# Mutational analysis of a nanobody against a cupin domain protein

The target is a cupin type-2 domain-containing protein from Actinomycetota, and the sequence used here may cover only one domain of it. The site examined combines a helical surface with a short stretch of strand and nearby loops. The binder is a nanobody (VHH) of 122 residues. All structures and binding effects are computed predictions, not measurements.

Target sequence: MTLVFGNLTDGLDWVQMGLDQQDNPSYFWNDGGLLKDAPVNFRATFEDHMFVTTKPIEMRRFNRNPLRVTPGFTVPRHHHNVDEMLFVLQGEYHIEHYDNDEPETVTVRPGQVFVSRAGTAYTMTAGDEGVTYIETWPRPVAELETYWHDFGWAVRR

Starting nanobody: DVQLVESGGGLVQPGGSLRLSCAASGFTSSIYAMGWFRQAPGKEREFIGAIKLSSGRLYYAVSVKGRFTISRDNSKNTLYLQMNSLRPEDTAVYYCAATLPRDSNGGFFKYWGQGTLVTVSS

This is the structural model for those sequences.
């Protein structure tokens, strides 16, 4: 078959992030990969709140990673070594970023995109209905590095 | 009524050991994670370590890794903190904390004990 068709908002099999690679569940998404040195609360919780698709479309071959995130879950403040573009398909993503040490928040809705240049730090919080989105990079995901700015479990105030 | 009650604090000499206990009661659903924090006078509350109860996976702050060990007694719903090679800078009030699955999305602990004082002094 020379063509493959899919619907990114319906009919896809979503699996827990970190379990989408049967023989290497920890290398890419934990201490040795993209989550290296990530805040301990994030490393403990992400697999219960973040989901990726394994079929029928392998978008990672095209430097794209589809994700679905449960309501209210936050990816802690981080930056990458490359530019990143996010496409929101369903729900909302609340992005907090910093310019001149003051935080600014933008909401990315279906049909909108968010672009961060390499070195720009931000957080991402799924809205009340969660979020389905695609993250993309101009280089292969194997070249992606992530630098985390927060540490440990947050203390309740 | 949800309660977390710490015990086992006290005065110990540098290089000594203490074992803290945290008894959890009143939870009507499974606990997602339990952990230990400490707060020295005039300092912010500091994360020490935690256990994710579904997996048994342990997480430690760099400052205590190798010296402190978290364990639990599944039959008693009790969390332990074994503290070895204690130093004066470990002096603090130690808090037990817990969170439920529905609260795990915020990356914080919702339930806290009243704390137990550990003093490390010669």
């Amino acid at each position: 078959m020379t063509l493959v068709f899919g619907n990114l908002t319906d009919g896809l099999d979503w699996v827990q992030m970190g379990l989408d690679q049967q023989d290497n569940p920890s290398y890419f998404w934990n201490d040795g990969g993209l989550l290296k040195d990530a805040p301990v609360n994030f490393r403990a919780t992400f697999e219960d709140h973040m989901f990726v698709t394994t079929k029928p479309i392998e978008m990672r071959r095209f430097n794209r990673n589809p994700l679905r995130v449960t309501p209210g879950f936050t990816v802690p403040r981080h930056h990458h070594n490359v530019d990143e573009m996010l496409f929101v398909l369903q729900g909302e993503y609340h992005i907090e970023h910093y310019d001149n040490d003051e935080p600014e928040t933008v909401t990315v809705r279906p049909g909108q995109v968010f672009v961060s240049r390499a070195g720009t730090a931000y957080t991402m919080t799924a809205g009340d209905e969660g979020v389905t989105y695609i993250e993309t990079w101009p280089r292969p995901v194997a070249e992606l590095e992530t630098y985390w700015h927060d540490f440990g479990w947050a203390v309740r105030r | 009524d949800v309660q977390l009650v710490e015990s086992g604090g006290g005065l110990v000499q540098p290089g000594g050991s203490l074992r803290l206990s945290c008894a959890a009661s009143g939870f009507t659903s499974s606990i997602y994670a339990m952990g230990w924090f400490r707060q020295a006078p005039g300092k912010e509350r500091e994360f020490i370590g935690a256990i994710k109860l579904s997996s048994g996976r342990l997480y430690y702050a760099v400052s205590v890794k190798g010296r402190f060990t978290i364990s639990r007694d599944n039959s008693k719903n009790t969390l332990y903190l074994q503290m070895n090679s204690l130093r004066p800078e470990d002096t603090a009030v130690y808090y037990c904390a817990a969170t439920l699955p529905r609260d795990s999305n915020g990356g914080f602990f919702k339930y806290w004990g009243q704390g137990t004082l550990v003093t490390v002094s010669s």

Numbering is sequential along each chain and follows no antibody scheme. Target residues are always labelled as such, and all others belong to the nanobody. Each mutant is built on and compared with the parent, the best design up to that point.

## CDR2 positions 50 and 52 and the CDR3 loop

Consider first A50V/K52Y, which is predicted to hurt binding. It enlarges a small CDR2 side chain and exchanges a nearby positive charge for an aromatic ring. Neither the starting design nor the mutant can be placed reliably on the target, so contacts cannot explain the result.

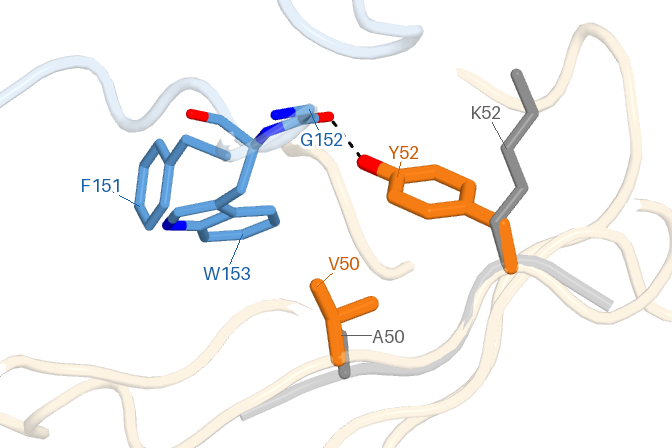
A50V/K52Y near target F151, G152 and W153, with the parent laid onto the mutant's pose, old side chains in gray, new ones in orange and target residues in blue. Here and below, any dashes link polar atoms that lie close in one sampled model; the text follows the consensus of the predictions, so the two can differ.

F108K is a probable impairment. A flexible, positively charged side chain replaces an aromatic one in CDR3, and the binding mode remains undefined.

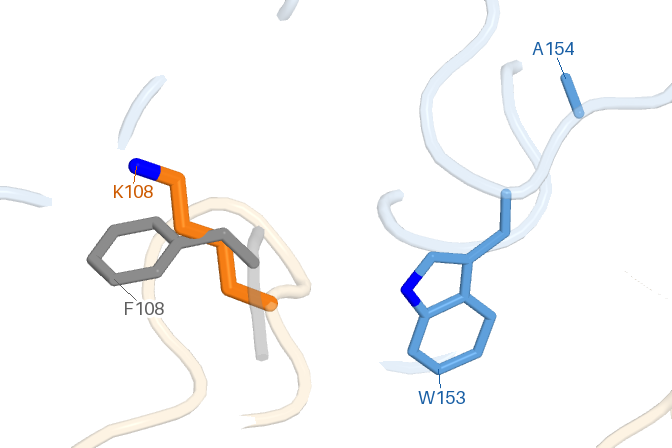
F108K with target W153 and A154.

What K52F does to predicted binding is weaken it. There is again no dependable pose to interpret, but this mutant shows that an aromatic ring in place of the CDR2 lysine is unfavorable even without A50V.

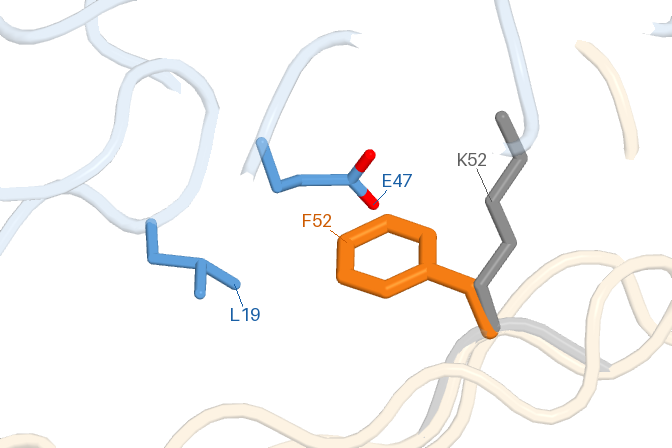
K52F near target L19 and E47, with the parent laid onto the mutant's pose.

Next is N105K/G107T, which is expected to hurt binding. It adds a positive charge to CDR3 and replaces a flexible glycine with a branched residue. The placement stays uncertain, and the starting design remains the parent.

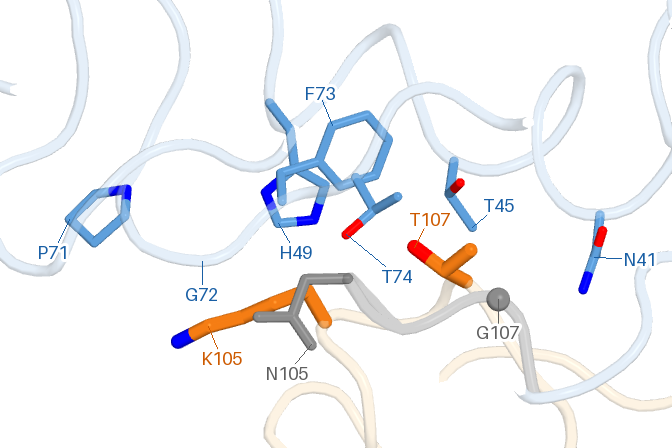
N105K/G107T with target N41, T45, H49 and P71 to T74.

G106T/F108Y is a probable improvement. The nanobody now adopts a defined pose, in which Y108 of CDR3 lies against target A154, V155 and R156, while T106 makes no lasting contact. Threonine may restrict the loop, and tyrosine may suit a partly exposed position better than phenylalanine, but their effects cannot be separated. Both are carried forward.

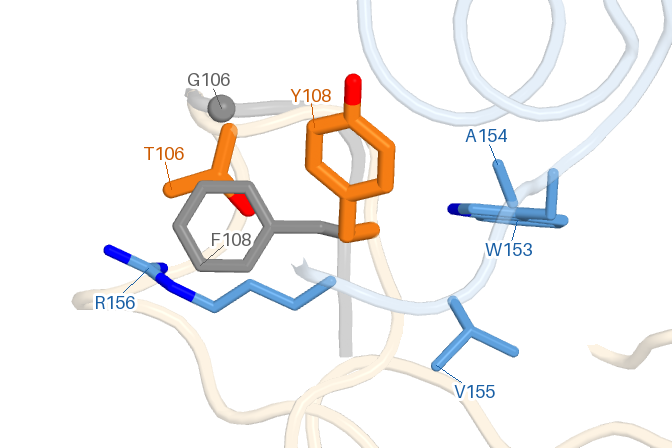
G106T/F108Y with target W153, A154, V155 and R156.

The predicted effect of Y108E is to strengthen binding. The tyrosine's contacts with target A154 to R156 disappear, as does that of framework R45 with target V155, and the glutamate finds no regular partner. Hydrogen bonds form elsewhere in CDR3, from N105 and the S104 backbone to target H49 and from the T106 backbone to target N41. The gain may therefore come from a repositioned loop, and the earlier lysine result suggests that the sign of the charge could also matter. E108 is retained.

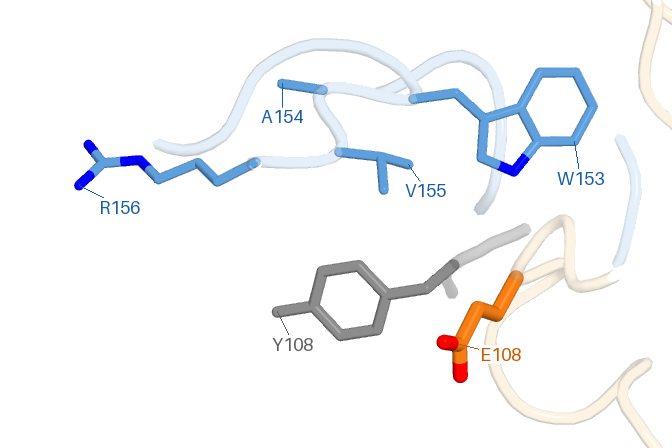
Y108E with target W153 to R156.

Turning to N105F/G107Y, the pair is predicted to hurt binding severely. In the parent, N105 hydrogen bonds to target H49 and the backbone of target P71, and the G107 backbone bonds to target W153. With aromatic rings at both positions the complex loses its defined pose, possibly because this closely fitted stretch cannot accommodate the bulk.

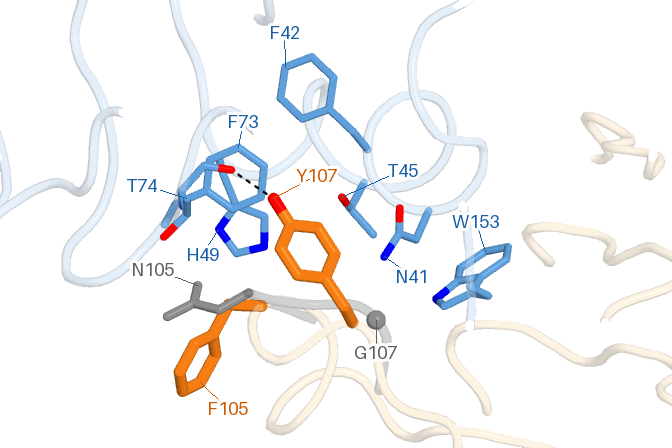
N105F/G107Y with target N41, F42, T45, H49, F73, T74 and W153.

F109D is a probable impairment, and a large one. The parent's F109, in CDR3, rests against target W153, whereas the mutant cannot be positioned with any certainty. A short, charged aspartate is a poor partner for an indole ring, so the loss of nonpolar contact is the likely cause.

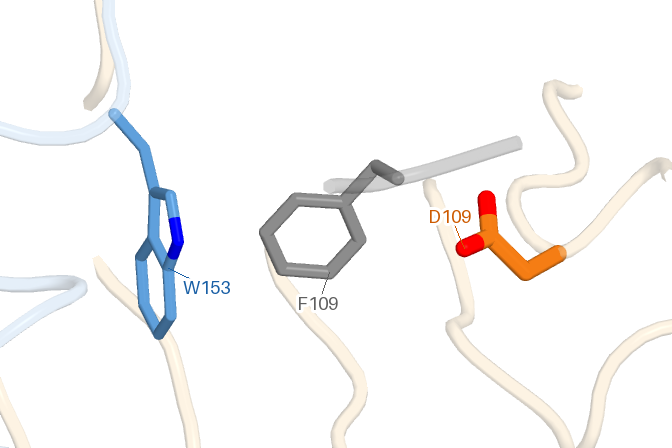
F109D beside target W153, with the mutant laid onto the parent's pose.

## Polar contacts with the helical surface

What R57Y does to modelled binding is weaken it sharply. R57 in CDR2 forms a salt bridge with target E47, while the tyrosine keeps no consistent contact. This acidic part of the site appears to favor a long, positively charged partner over a neutral ring.

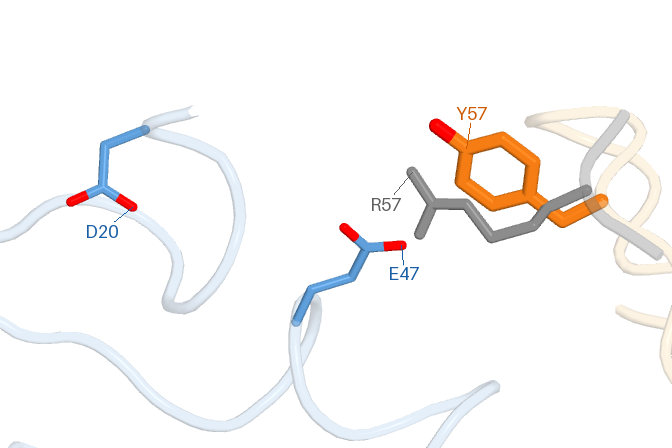
R57Y with target D20 and E47.

Consider T106H, which is predicted to hurt binding. The backbone hydrogen bond from this CDR3 position to target N41 gives way to glancing contact with target N41 and G72, and N105 loses its bond to target H49. The branched threonine may support a loop shape that histidine does not.

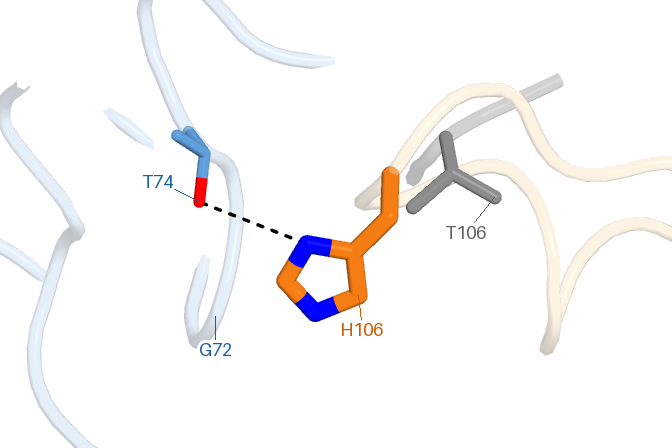
T106H with target G72 and T74.

## The surroundings of target W153 and H49

T99L is a probable improvement. T99, near the base of CDR3, has no persistent contact with the target, but the longer, nonpolar leucine reaches target W153. The hydrogen bonds from S104 and N105 to target H49 and from T106 to target N41 are lost, which suggests that covering the tryptophan is worth more than these polar contacts. The mutant becomes the parent.

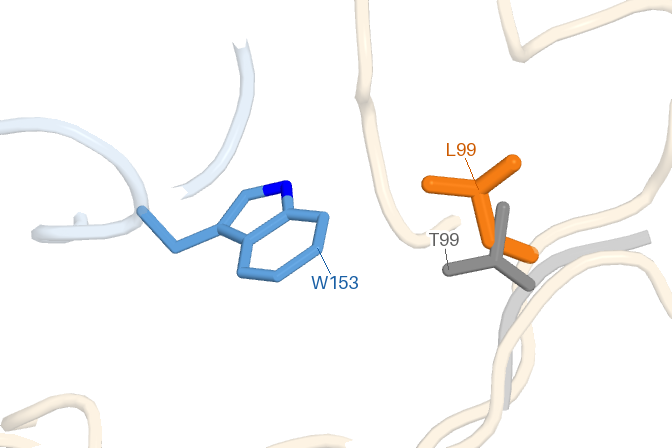
T99L beside target W153.

The predicted effect of N105F alone is to weaken binding. In this parent, N105 sits against the strand residues G72 and F73 of the target. Phenylalanine only grazes target H49 and P71 to T74, and framework F37 loses contact with target W153, so the ring seems to disturb the fit without seating itself. The penalty is smaller than for N105F/G107Y, suggesting that G107Y contributes there, although the parents differ.

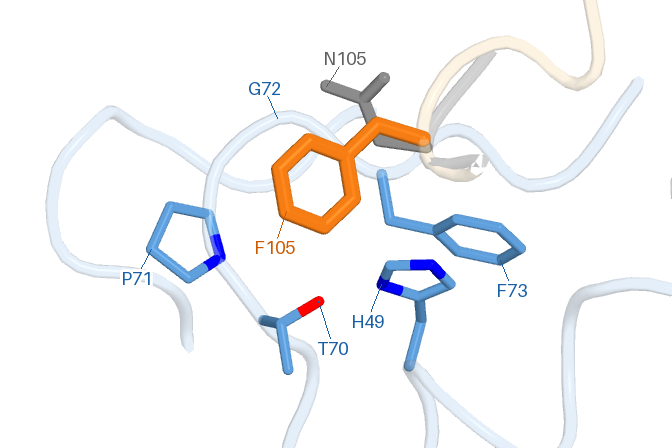
N105F with target H49 and T70 to F73.

Next is A50F, which is expected to hurt binding greatly. The alanine methyl group in CDR2 already meets target W153, and phenylalanine keeps that contact while also reaching target A44. The contacts alone do not explain the loss. One possibility is that the ring crowds a space suited to a small side chain.

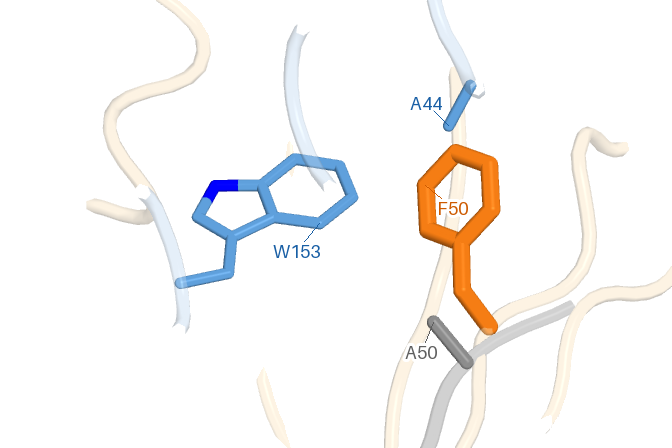
A50F with target A44 and W153.

## The CDRs along target V40 to D48 and the nearby loops

K52N is a probable impairment of large size. K52 in CDR2 hydrogen bonds to the backbone of target A44 and forms salt bridges with target E47 and D48. Asparagine preserves only the hydrogen bond, which points to the positive charge as the important feature, in line with the earlier aromatic replacements. Y32 also loses its bond to the target A44 backbone, and L99 its contact with target W153. New interactions of R57 with target E47 and of Y59 with the target R43 backbone do not compensate.

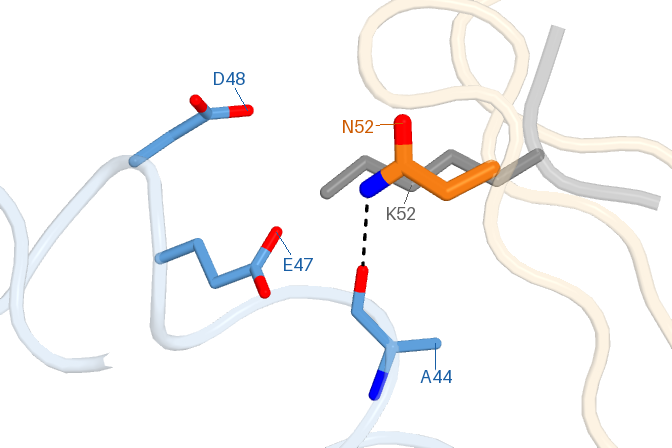
K52N with target A44, E47 and D48.

What A33V/Y59W does to predicted binding is strengthen it. In CDR1, valine reaches target W153, where alanine has no stable contact. In CDR2, tryptophan covers target V40, R43 and A44 as tyrosine does, and adds a hydrogen bond to target D31. R57 gains a salt bridge with target D31 and framework F47 meets target G152, while the Y32 bond to the target A44 backbone and the N105 contact with target F73 are lost. Either mutation could account for the gain, and both are carried forward.

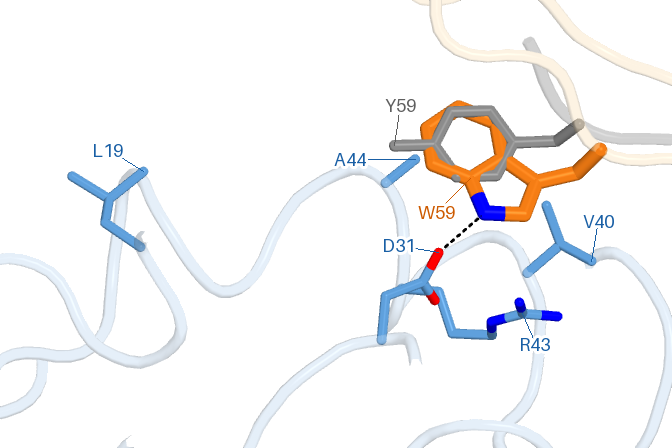
Y59W with target L19, D31, V40, R43 and A44.

Turning to G107Y/F109V, the pair is predicted to hurt binding severely. Both CDR3 positions engage target W153 in the parent, G107 through its backbone and F109 through its ring, and the mutant has no reliable binding mode. Added bulk at 107, reduced nonpolar surface at 109, or both may be responsible.

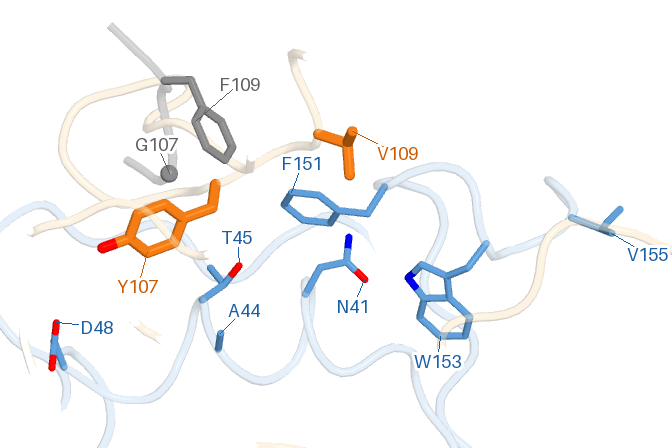
G107Y/F109V with target N41, A44, T45, D48, F151, W153 and V155.

Y32M/F109W is a probable impairment, again a large one. Y32 in CDR1 lies against target T45 and D48 and hydrogen bonds to the latter, whereas methionine retains only the packing with target D48. W109 contacts target N41 in place of target W153. The F47 contact with target G152 and the R57 salt bridge with target D31 also disappear, although S104 now meets target T45 and N105 meets target F73. The missing hydroxyl and the displaced ring are both plausible causes.

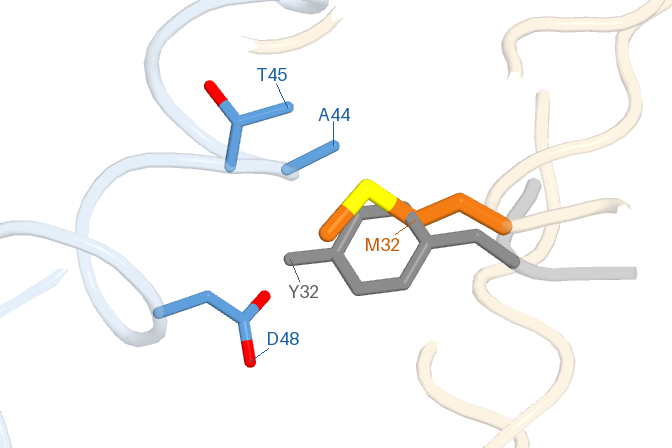
Y32M with target A44, T45 and D48.

The predicted effect of W59F/G107V is to weaken binding. Phenylalanine still covers target V40, R43 and A44 but has no ring NH to donate to target D31. V107 keeps the backbone bond to target W153 and adds contact with target N41 and T45, while the N105 backbone loses a bond to target H49. The cost may come from either lost hydrogen bond or from strain on replacing glycine.

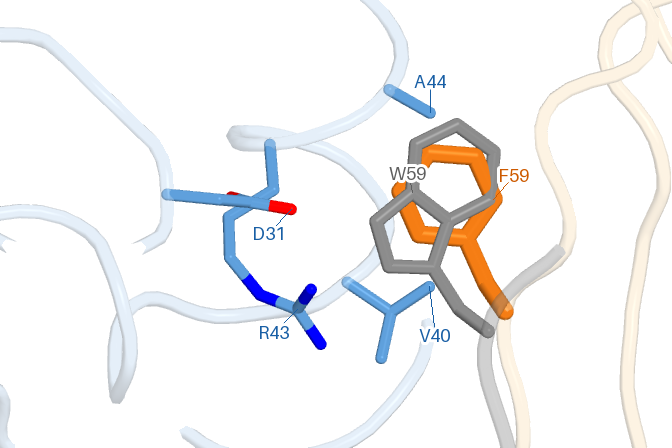
W59F with target D31, V40, R43 and A44.

## The interface as a whole

The best design is the A33V/Y59W mutant, which carries A33V/Y59W/T99L/G106T/F108E relative to the start. It is predicted to bind far better than the starting design, and its modelled interface is well defined.

Final nanobody: DVQLVESGGGLVQPGGSLRLSCAASGFTSSIYVMGWFRQAPGKEREFIGAIKLSSGRLWYAVSVKGRFTISRDNSKNTLYLQMNSLRPEDTAVYYCAALLPRDSNTGEFKYWGQGTLVTVSS

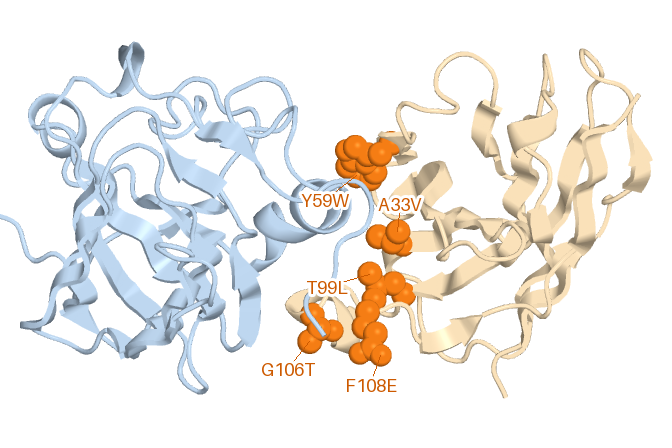
The whole final complex, with the target in pale blue, the nanobody in pale orange and side chains that differ from the start as orange spheres.

The predictions favor a binder that surrounds target W153 with nonpolar side chains of matched size. These are aliphatic at V33 and L99, small at A50, and aromatic at F109 and the framework positions F37 and F47, with a backbone hydrogen bond from G107. Along the helical surface and its neighboring loop, they favor positive charge and hydrogen bond donors. K52 pairs with target D48, and R57 with target D31 and E47. Y32 and W59 combine ring packing with bonds to target D48 and D31, respectively. In CDR3, the small polar S104 and N105 engage target H49, while T106 and E108 appear to act indirectly.

The predictions disfavor removing the charge at 52 or 57, placing a large ring at 50 or 105, and substituting histidine at 106, lysine at 108 or aspartate at 109. Every mutant that replaces G107 also fares worse, though always alongside another mutation, so glycine is the cautious choice there.